The target is an ABM domain-containing protein from Mycetocola reblochoni.

Target sequence: MTLLSILDIRVPPERVDDLVSRYVGDGVLEASGALTADLAVDDDGSGRVVVTAVWPDRDAYAAWEESPVRTRFAHAIAAAVEGEITASGRTLELVHRS

Starting nanobody, numbered sequentially along the chain: QVQLAESGGGLVQAGGSLRLSCAASGRTFSILRMGWFRQAPGKERDFVAGINADDGSTYYADSVKGRFTITRDNYKNTLYLQMDSLKPEDTAVYYCKGLVDGGRGGDLTHVWGQGTLVTVSS

Predicted structure:
């Protein structure tokens, strides 16, 4: 069962570039085991950042959730982004791709 | 479900010292950052000091730098704020705050304590 994950991150608008630079610089999405992943920011200048990823199965996603790579990256984000940071994640069954 | 509880507040004369404690309890996957904030009557809650869990690096508001020291005891899961050379302007309710990685779905949330009152008399 192919999964789509969505992580909705909120930071102060002035910290969006710091967050993006950490994701890109650390290569965390490339290390995750996802089939594909995308990082997007709201085009209205808000502090919203969205990460989406496609996973081959739930086991791949669970391995990422428990991964030391994910844990180290959570600490790296906390250190790099001053101010309020929240994130909320969810998974969906991916039932069609064009 | 992380719960934070502050203690150590009280009345002290200007120039004196206090040590605040913040005990973290409950089920937690990882606390990424902890810190102290304060709120004087009629004012917004202001940042005081913070500590990152990964490397222990600390950071301070300019108004307290050199007078306050933040530390953490990893075994007891307790955050401390040593406050020296206290001024009447330091009078506030002091709050402990934690940034928590829930470990599931990438959730990050903030948790606050109930606050402890510090009164500095002239």
């Amino acid at each position: 069962m192919t999964l789509l994950s969505i992580l909705d991150i909120r930071v102060p608008p002035e910290r969006v570039d710091d967050l993006v630079s950490r994701y890109v610089g650390d290569g965390v999405l490339e290390a995750s085991g996802a089939l594909t992943a995308d990082l997007a920011v709201d085009d209205d200048g808000s502090g919203r950042v969205v990460v989406t990823a496609v996973w081959p199965d739930r086991d791949a996603y669970a391995a990422w959730e428990e991964s030391p790579v994910r844990t180290r990256f959570a600490h790296a984000i906390a250190a790099a982004v001053e101010g309020e940071i929240t994130a909320s994640g969810r998974t969906l069954e991916l039932v069609h791709r064009s | 479900q992380v719960q934070l509880a502050e203690s150590g507040g009280g009345l002290v004369q200007a120039g004196g010292s206090l040590r605040l404690s913040c005990a973290a309890s409950g089920r937690t996957f990882s606390i990424l950052r902890m810190g102290w904030f304060r709120q004087a009557p009629g004012k917004e809650r202001d940042f005081v000091a913070g500590i990152n869990a990964d490397d222990g690096s600390t950071y301070y508001a300019d108004s307290v730098k050199g007078r306050f020291t933040i530390t953490r005891d990893n075994y007891k899961n307790t955050l401390y704020l040593q406050m020296d050379s206290l001024k009447p302007e330091d009078t506030a309710v002091y709050y402990c705050k934690g940034l928590v990685d829930g470990g599931r779905g990438g959730d990050l949330t903030h948790v606050w304590g109930q606050g402890t009152l510090v009164t500095v008399s002239s």

All structures here are modeled, so every effect on binding is a prediction, not a measurement.

What happens with G to H at position 105 and L to M at position 108, both in the binder's CDR3? Predicted binding is stronger, and this candidate becomes the working design. H105 keeps the backbone hydrogen bond to target E65 and adds contact with strand residues G89, R90 and T91. M108 retains leucine's contacts with target I85, T86 and A87, including the backbone pairing with A87, and its flexible side chain also reaches A74 and I77. Either edit could be responsible.

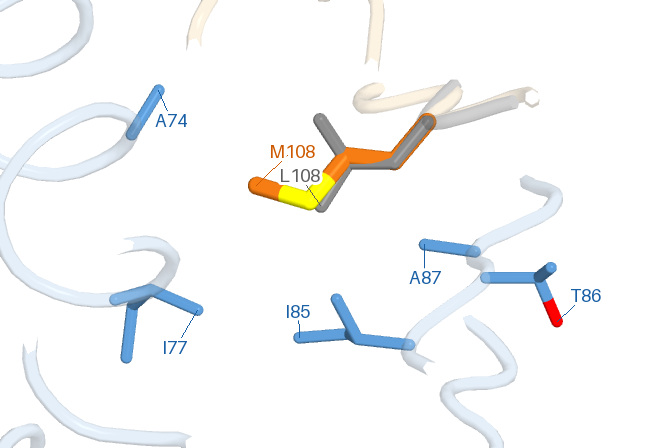
L to M at position 108 beside target A74, I77 and I85 to A87, with the old side chain gray, the new one orange and target residues blue. The close-ups each come from a single predicted structure, whose polar contacts are dashed; the text counts only contacts that most of the models share.

How does the binder take L to N at position 32 in CDR1, with D to E at position 107 in CDR3? The pair is predicted to be very damaging. L32 lies against target helix residues A74, H75 and A78, while D107 hydrogen-bonds to the backbone of target G89. The candidate has no reliable modeled placement, so its contacts cannot be read.

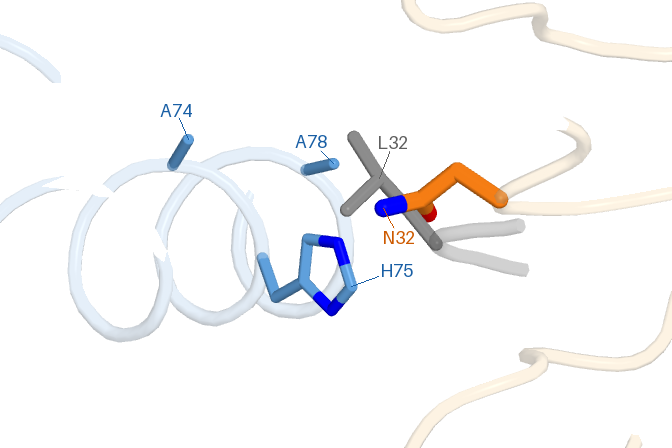
L to N at position 32, with target A74, H75 and A78.

What about L to I at position 32 and D to S at position 101 in CDR3? Predicted binding is much weaker. Isoleucine, which branches closer to the backbone, keeps target H75 but loses A74 and A78. Serine gives up the salt bridge to target R70, and binder M108 loses target I77. Both edits remove contacts, so both may contribute.

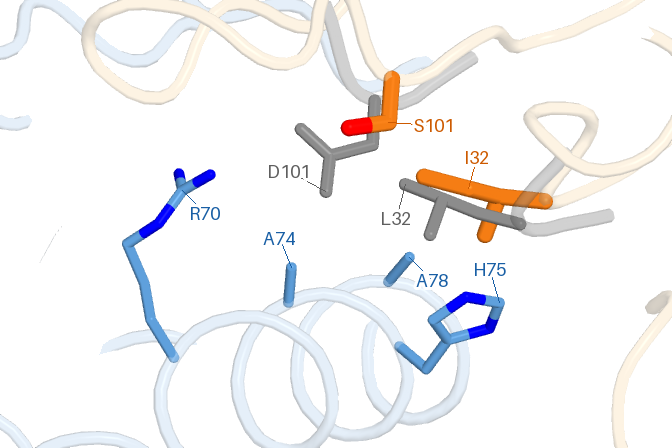
L to I at position 32 and D to S at position 101, with target R70, A74, H75 and A78.

What does L to F at position 99 in CDR3 do? The candidate is predicted to bind worse. The ring keeps leucine's contact with target I85 and adds A78, but binder N52 loses target A79, and binder M108 loses I85 and T86. The extra bulk probably disturbs neighboring packing.

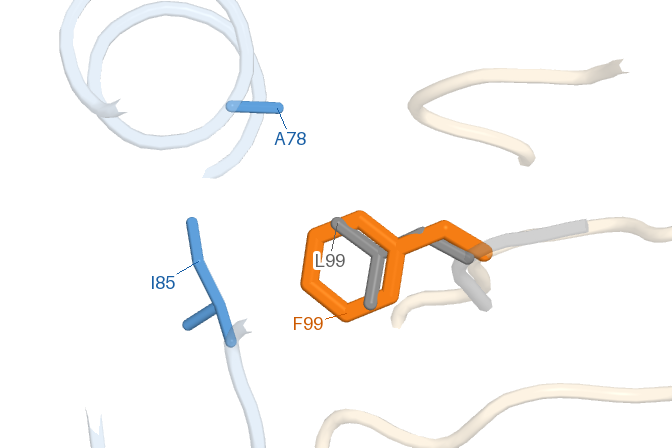
L to F at position 99, with target A78 and I85.

How do D to K at position 107 and H to I at position 110, both in CDR3, fare? Predicted binding is far weaker, and the modeled arrangement is uncertain. Lysine reverses the charge of the residue that bonds to target G89. Isoleucine's side chain cannot make histidine's hydrogen bonds to target E84 and the I85 backbone. Either change could matter.

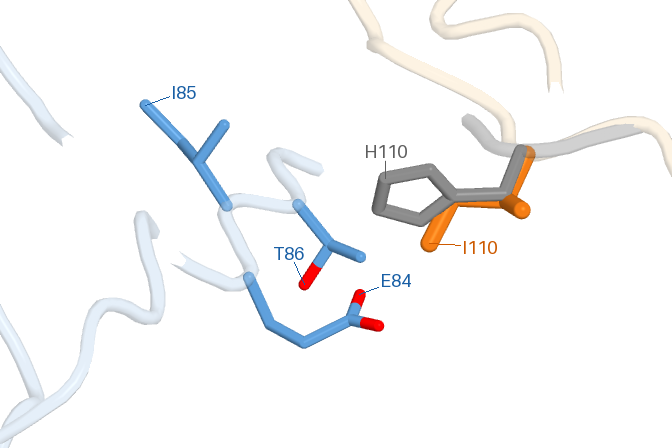
H to I at position 110, overlaid on the working design's pose, with target E84, I85 and T86.

What if L to I at position 32 comes with G to N at position 103 in CDR3? This is predicted to be damaging. I32 again holds only target H75, and binder M108 again loses target I77. N103, like the glycine, just grazes target E65. The repeated losses cast suspicion on isoleucine, though it is never tested alone.

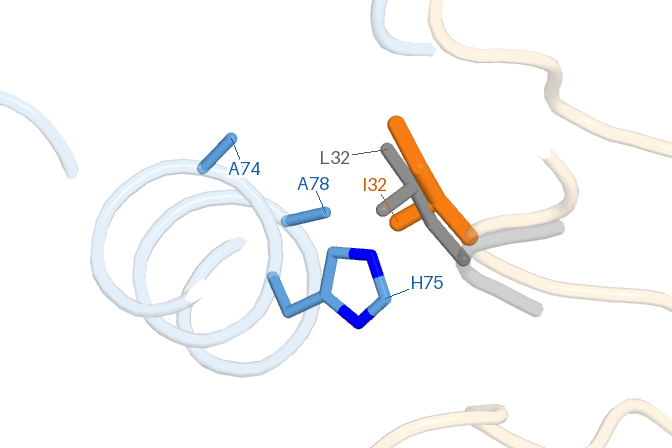
L to I at position 32, with target A74, H75 and A78.

What follows from L to E at position 99 and G to P at position 103? The candidate is predicted to bind much worse, with no dependable pose. Glutamate puts a charge where leucine meets hydrophobic target I85, and proline restricts the loop near target E65. Both are plausible causes.

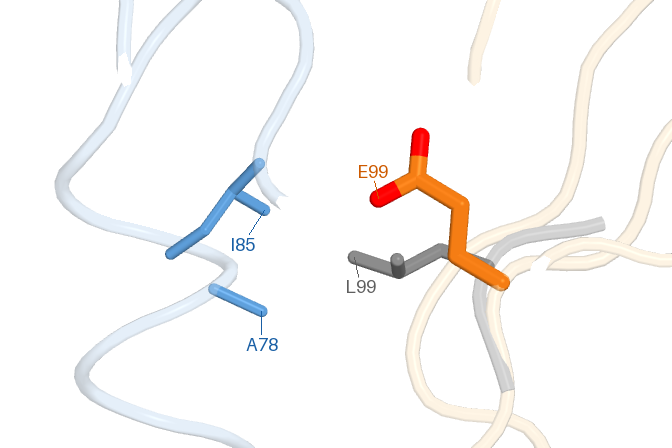
L to E at position 99, with target A78 and I85.

What is the effect of G to R at position 106 in CDR3? Predicted binding is much weaker. Glycine only brushes target L7 and A87. Arginine lies against target L7, W64 and R70 and hydrogen-bonds to Y23, while binder Y59 gains target E82. However, the new positive charge sits close to target R70, and repulsion or crowding may outweigh these gains.

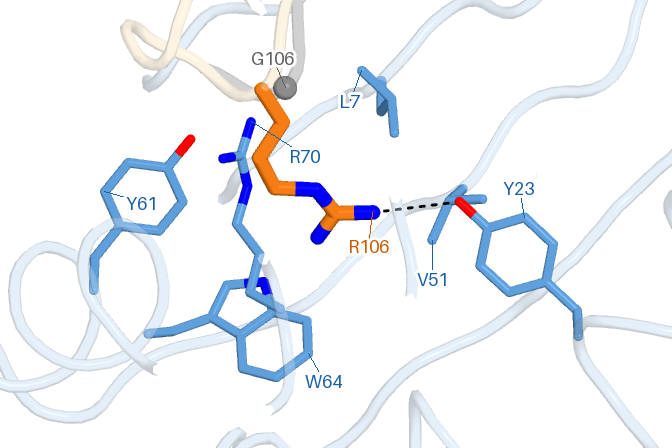
G to R at position 106, with target L7, Y23, W64 and R70.

How about R to V at position 33 in CDR1, with D to F at position 101? The pair is predicted to be advantageous, and both edits enter the working design. Arginine's hydrogen bonds to the target backbone at A78, V81 and G83 give way to valine's close fit against A78 and G83. F101 trades the salt bridge with target R70 for packing against R70 and A74. Binder Y59 and L99 also gain target E82 and G83, respectively. Burying nonpolar surface may pay better here than burying charges, but the edits cannot be credited separately.

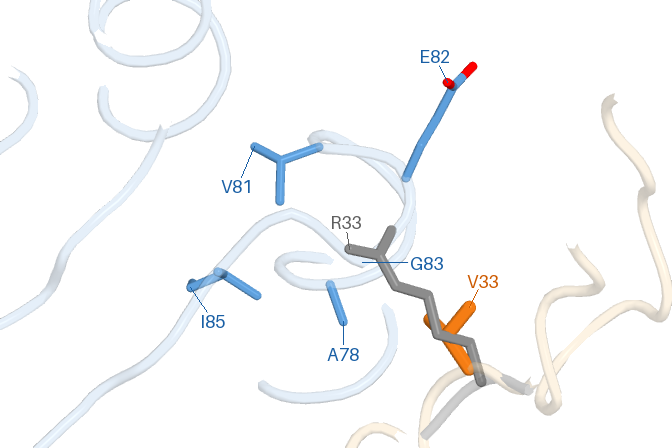
R to V at position 33, with target A78, V81, E82, G83 and I85.

What comes of D to N at position 54 in CDR2 and D to A at position 107? Predicted binding is far weaker. N54 stays against target H75, and binder N52 gains a hydrogen bond to that residue's backbone. A107 loses the bond to target G89 and only skims A87 and S88, which seems the likelier cause.

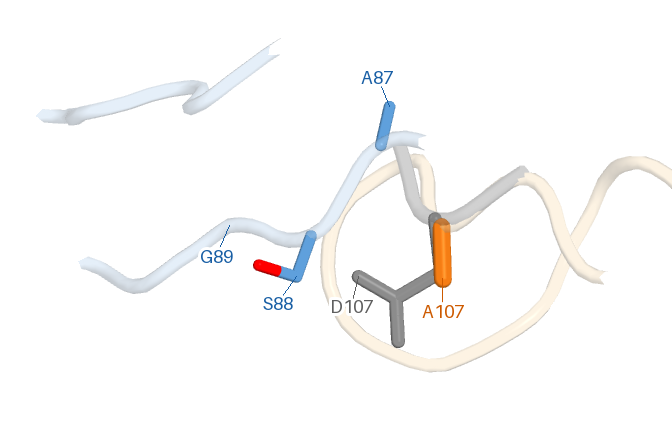
D to A at position 107, with target A87, S88 and G89.

And F to E at position 101 with M to W at position 108? This candidate is predicted to bind far worse and cannot be placed with confidence. Glutamate removes the ring lying against target R70 and A74. Rigid tryptophan may not fit where methionine settles between target A74 and I85 to A87.

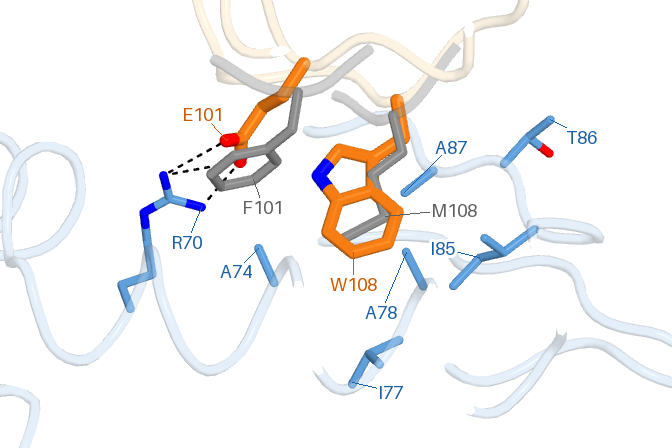
M to W at position 108 and F to E at position 101, with target R70, A74, I85 and A87.

What does L to H at position 32 do alone? It is predicted to be highly damaging. Histidine keeps target H75 but loses A74 and A78, and the binder shifts. Binder F47 and Y59 gain target E82 and A79, respectively, and binder D54 hydrogen-bonds to H75, but binder V33 loses target G83. Leucine's shape and nonpolar character seem to seat the binder on this helix.

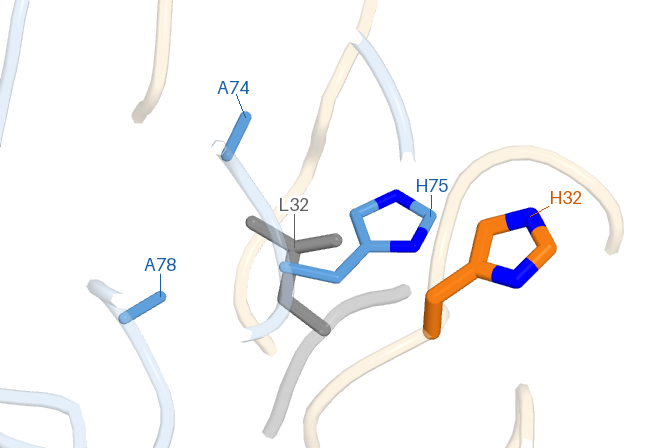
L to H at position 32, with target A74, H75 and A78.

How does D to Y at position 54 compare? Predicted binding is weaker. Both side chains rest against target H75, so the contacts do not explain the difference.

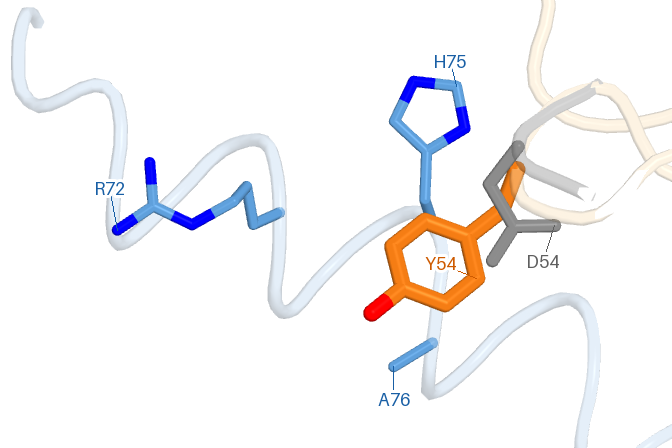
D to Y at position 54, with target R72, H75 and A76.

What happens with F to Q at position 101 and D to Q at position 107? The candidate is predicted to bind much worse, and its position on the target is unclear. One glutamine replaces the ring against target R70 and A74. The other is longer than the aspartate bonded to target G89 and lacks its charge. Their effects cannot be separated.

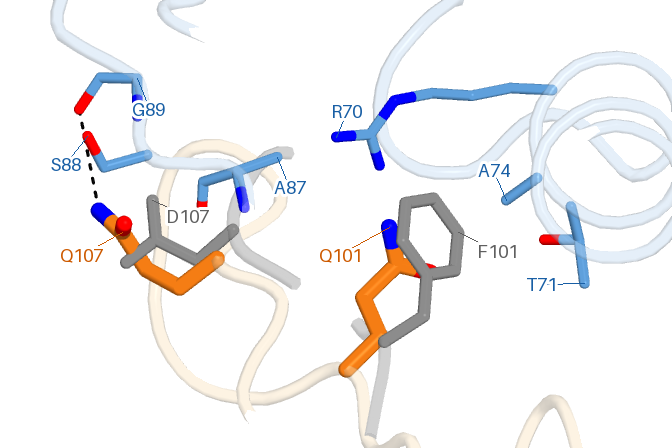
D to Q at position 107 and F to Q at position 101, with target R70, A74 and A87 to G89.

What about D to F at position 107 by itself? Predicted binding is much weaker, with no trustworthy pose. Phenylalanine's side chain cannot hydrogen-bond to the backbone of target G89. This single edit shows that the position matters, probably because a short, charged acceptor suits the target's strand.

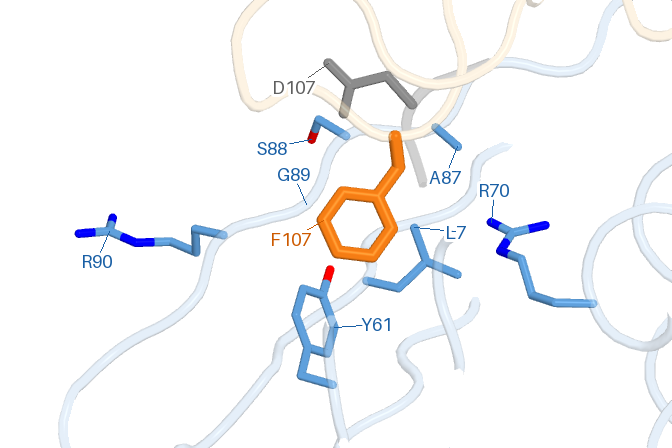
D to F at position 107, with target L7, Y61, R70 and A87 to R90.

How do G to W at position 106 and D to V at position 107 fare? Together they are predicted to be severely damaging. Where glycine makes only glancing contact, tryptophan presses against target L7, R70, F73, A74 and I77, and binder H105 gains a backbone hydrogen bond with target G89. But V107 loses aspartate's bond to G89 and merely grazes A87. That loss, crowding at position 106, or both may override the added contact.

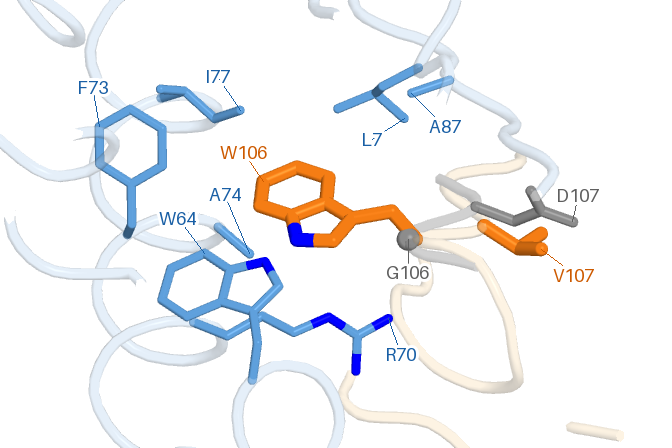
G to W at position 106 and D to V at position 107, with target L7, R70, F73, A74, I77 and A87.

What does F to D at position 29 in CDR1 do? The candidate is predicted to bind better and becomes the working design. Neither side chain touches the target consistently, though binder H110 gains contact with target T86. The effect may be indirect, and the contacts leave its cause open.

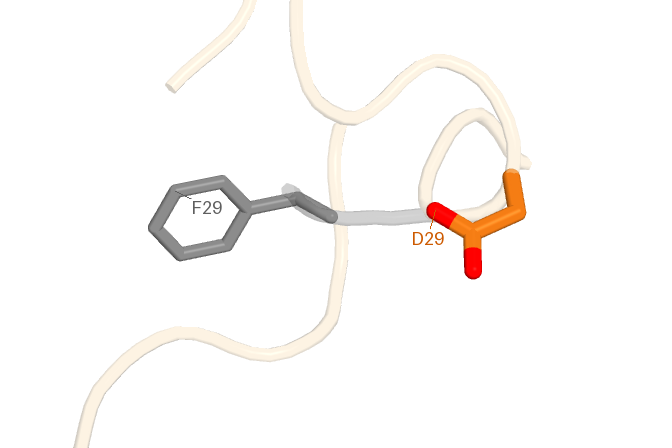
F to D at position 29, with the old binder overlaid on the new pose and no target residue close enough to draw.

The best design overall carries D29, V33, F101, H105 and M108. It has a confidently modeled interface and is predicted to bind far better than the starting nanobody.

Final sequence: QVQLAESGGGLVQAGGSLRLSCAASGRTDSILVMGWFRQAPGKERDFVAGINADDGSTYYADSVKGRFTITRDNYKNTLYLQMDSLKPEDTAVYYCKGLVFGGRHGDMTHVWGQGTLVTVSS

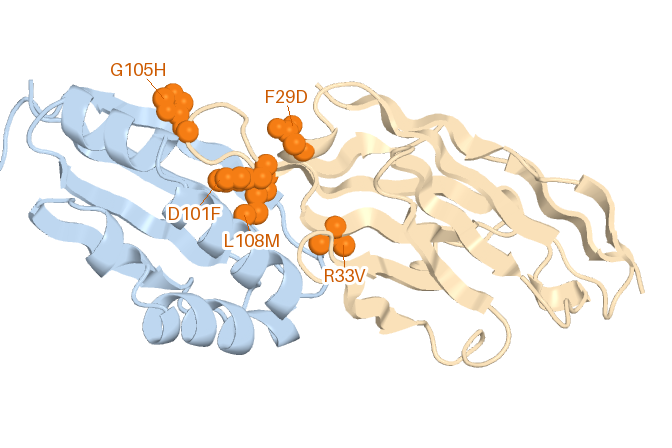
The final complex, with the target pale blue, the binder pale orange and side chains that differ from the start as orange spheres.

The predictions favor a binder that fits nonpolar side chains against the target's helix from R70 to A79 and hydrogen-bonds along the neighboring strand. On the helix side, they favor leucine at binder position 32, against target A74, H75 and A78, and, as a pair, compact V33 and aromatic F101. Binder L99 covers target G83 and I85, while flexible M108, introduced with H105, spans helix and strand.

Along the strand, the predictions favor a short acidic side chain at binder position 107 for the backbone of target G89. Binder H105 and H110 supply further packing and hydrogen bonds on either side. Aspartate is also preferred at binder positions 29 and 54, for unclear reasons.

The predictions argue against replacing binder L32 or D107, putting an aromatic ring at position 99, or giving G106 a large side chain, particularly a positive one near target R70. Added contacts alone do not ensure stronger predicted binding.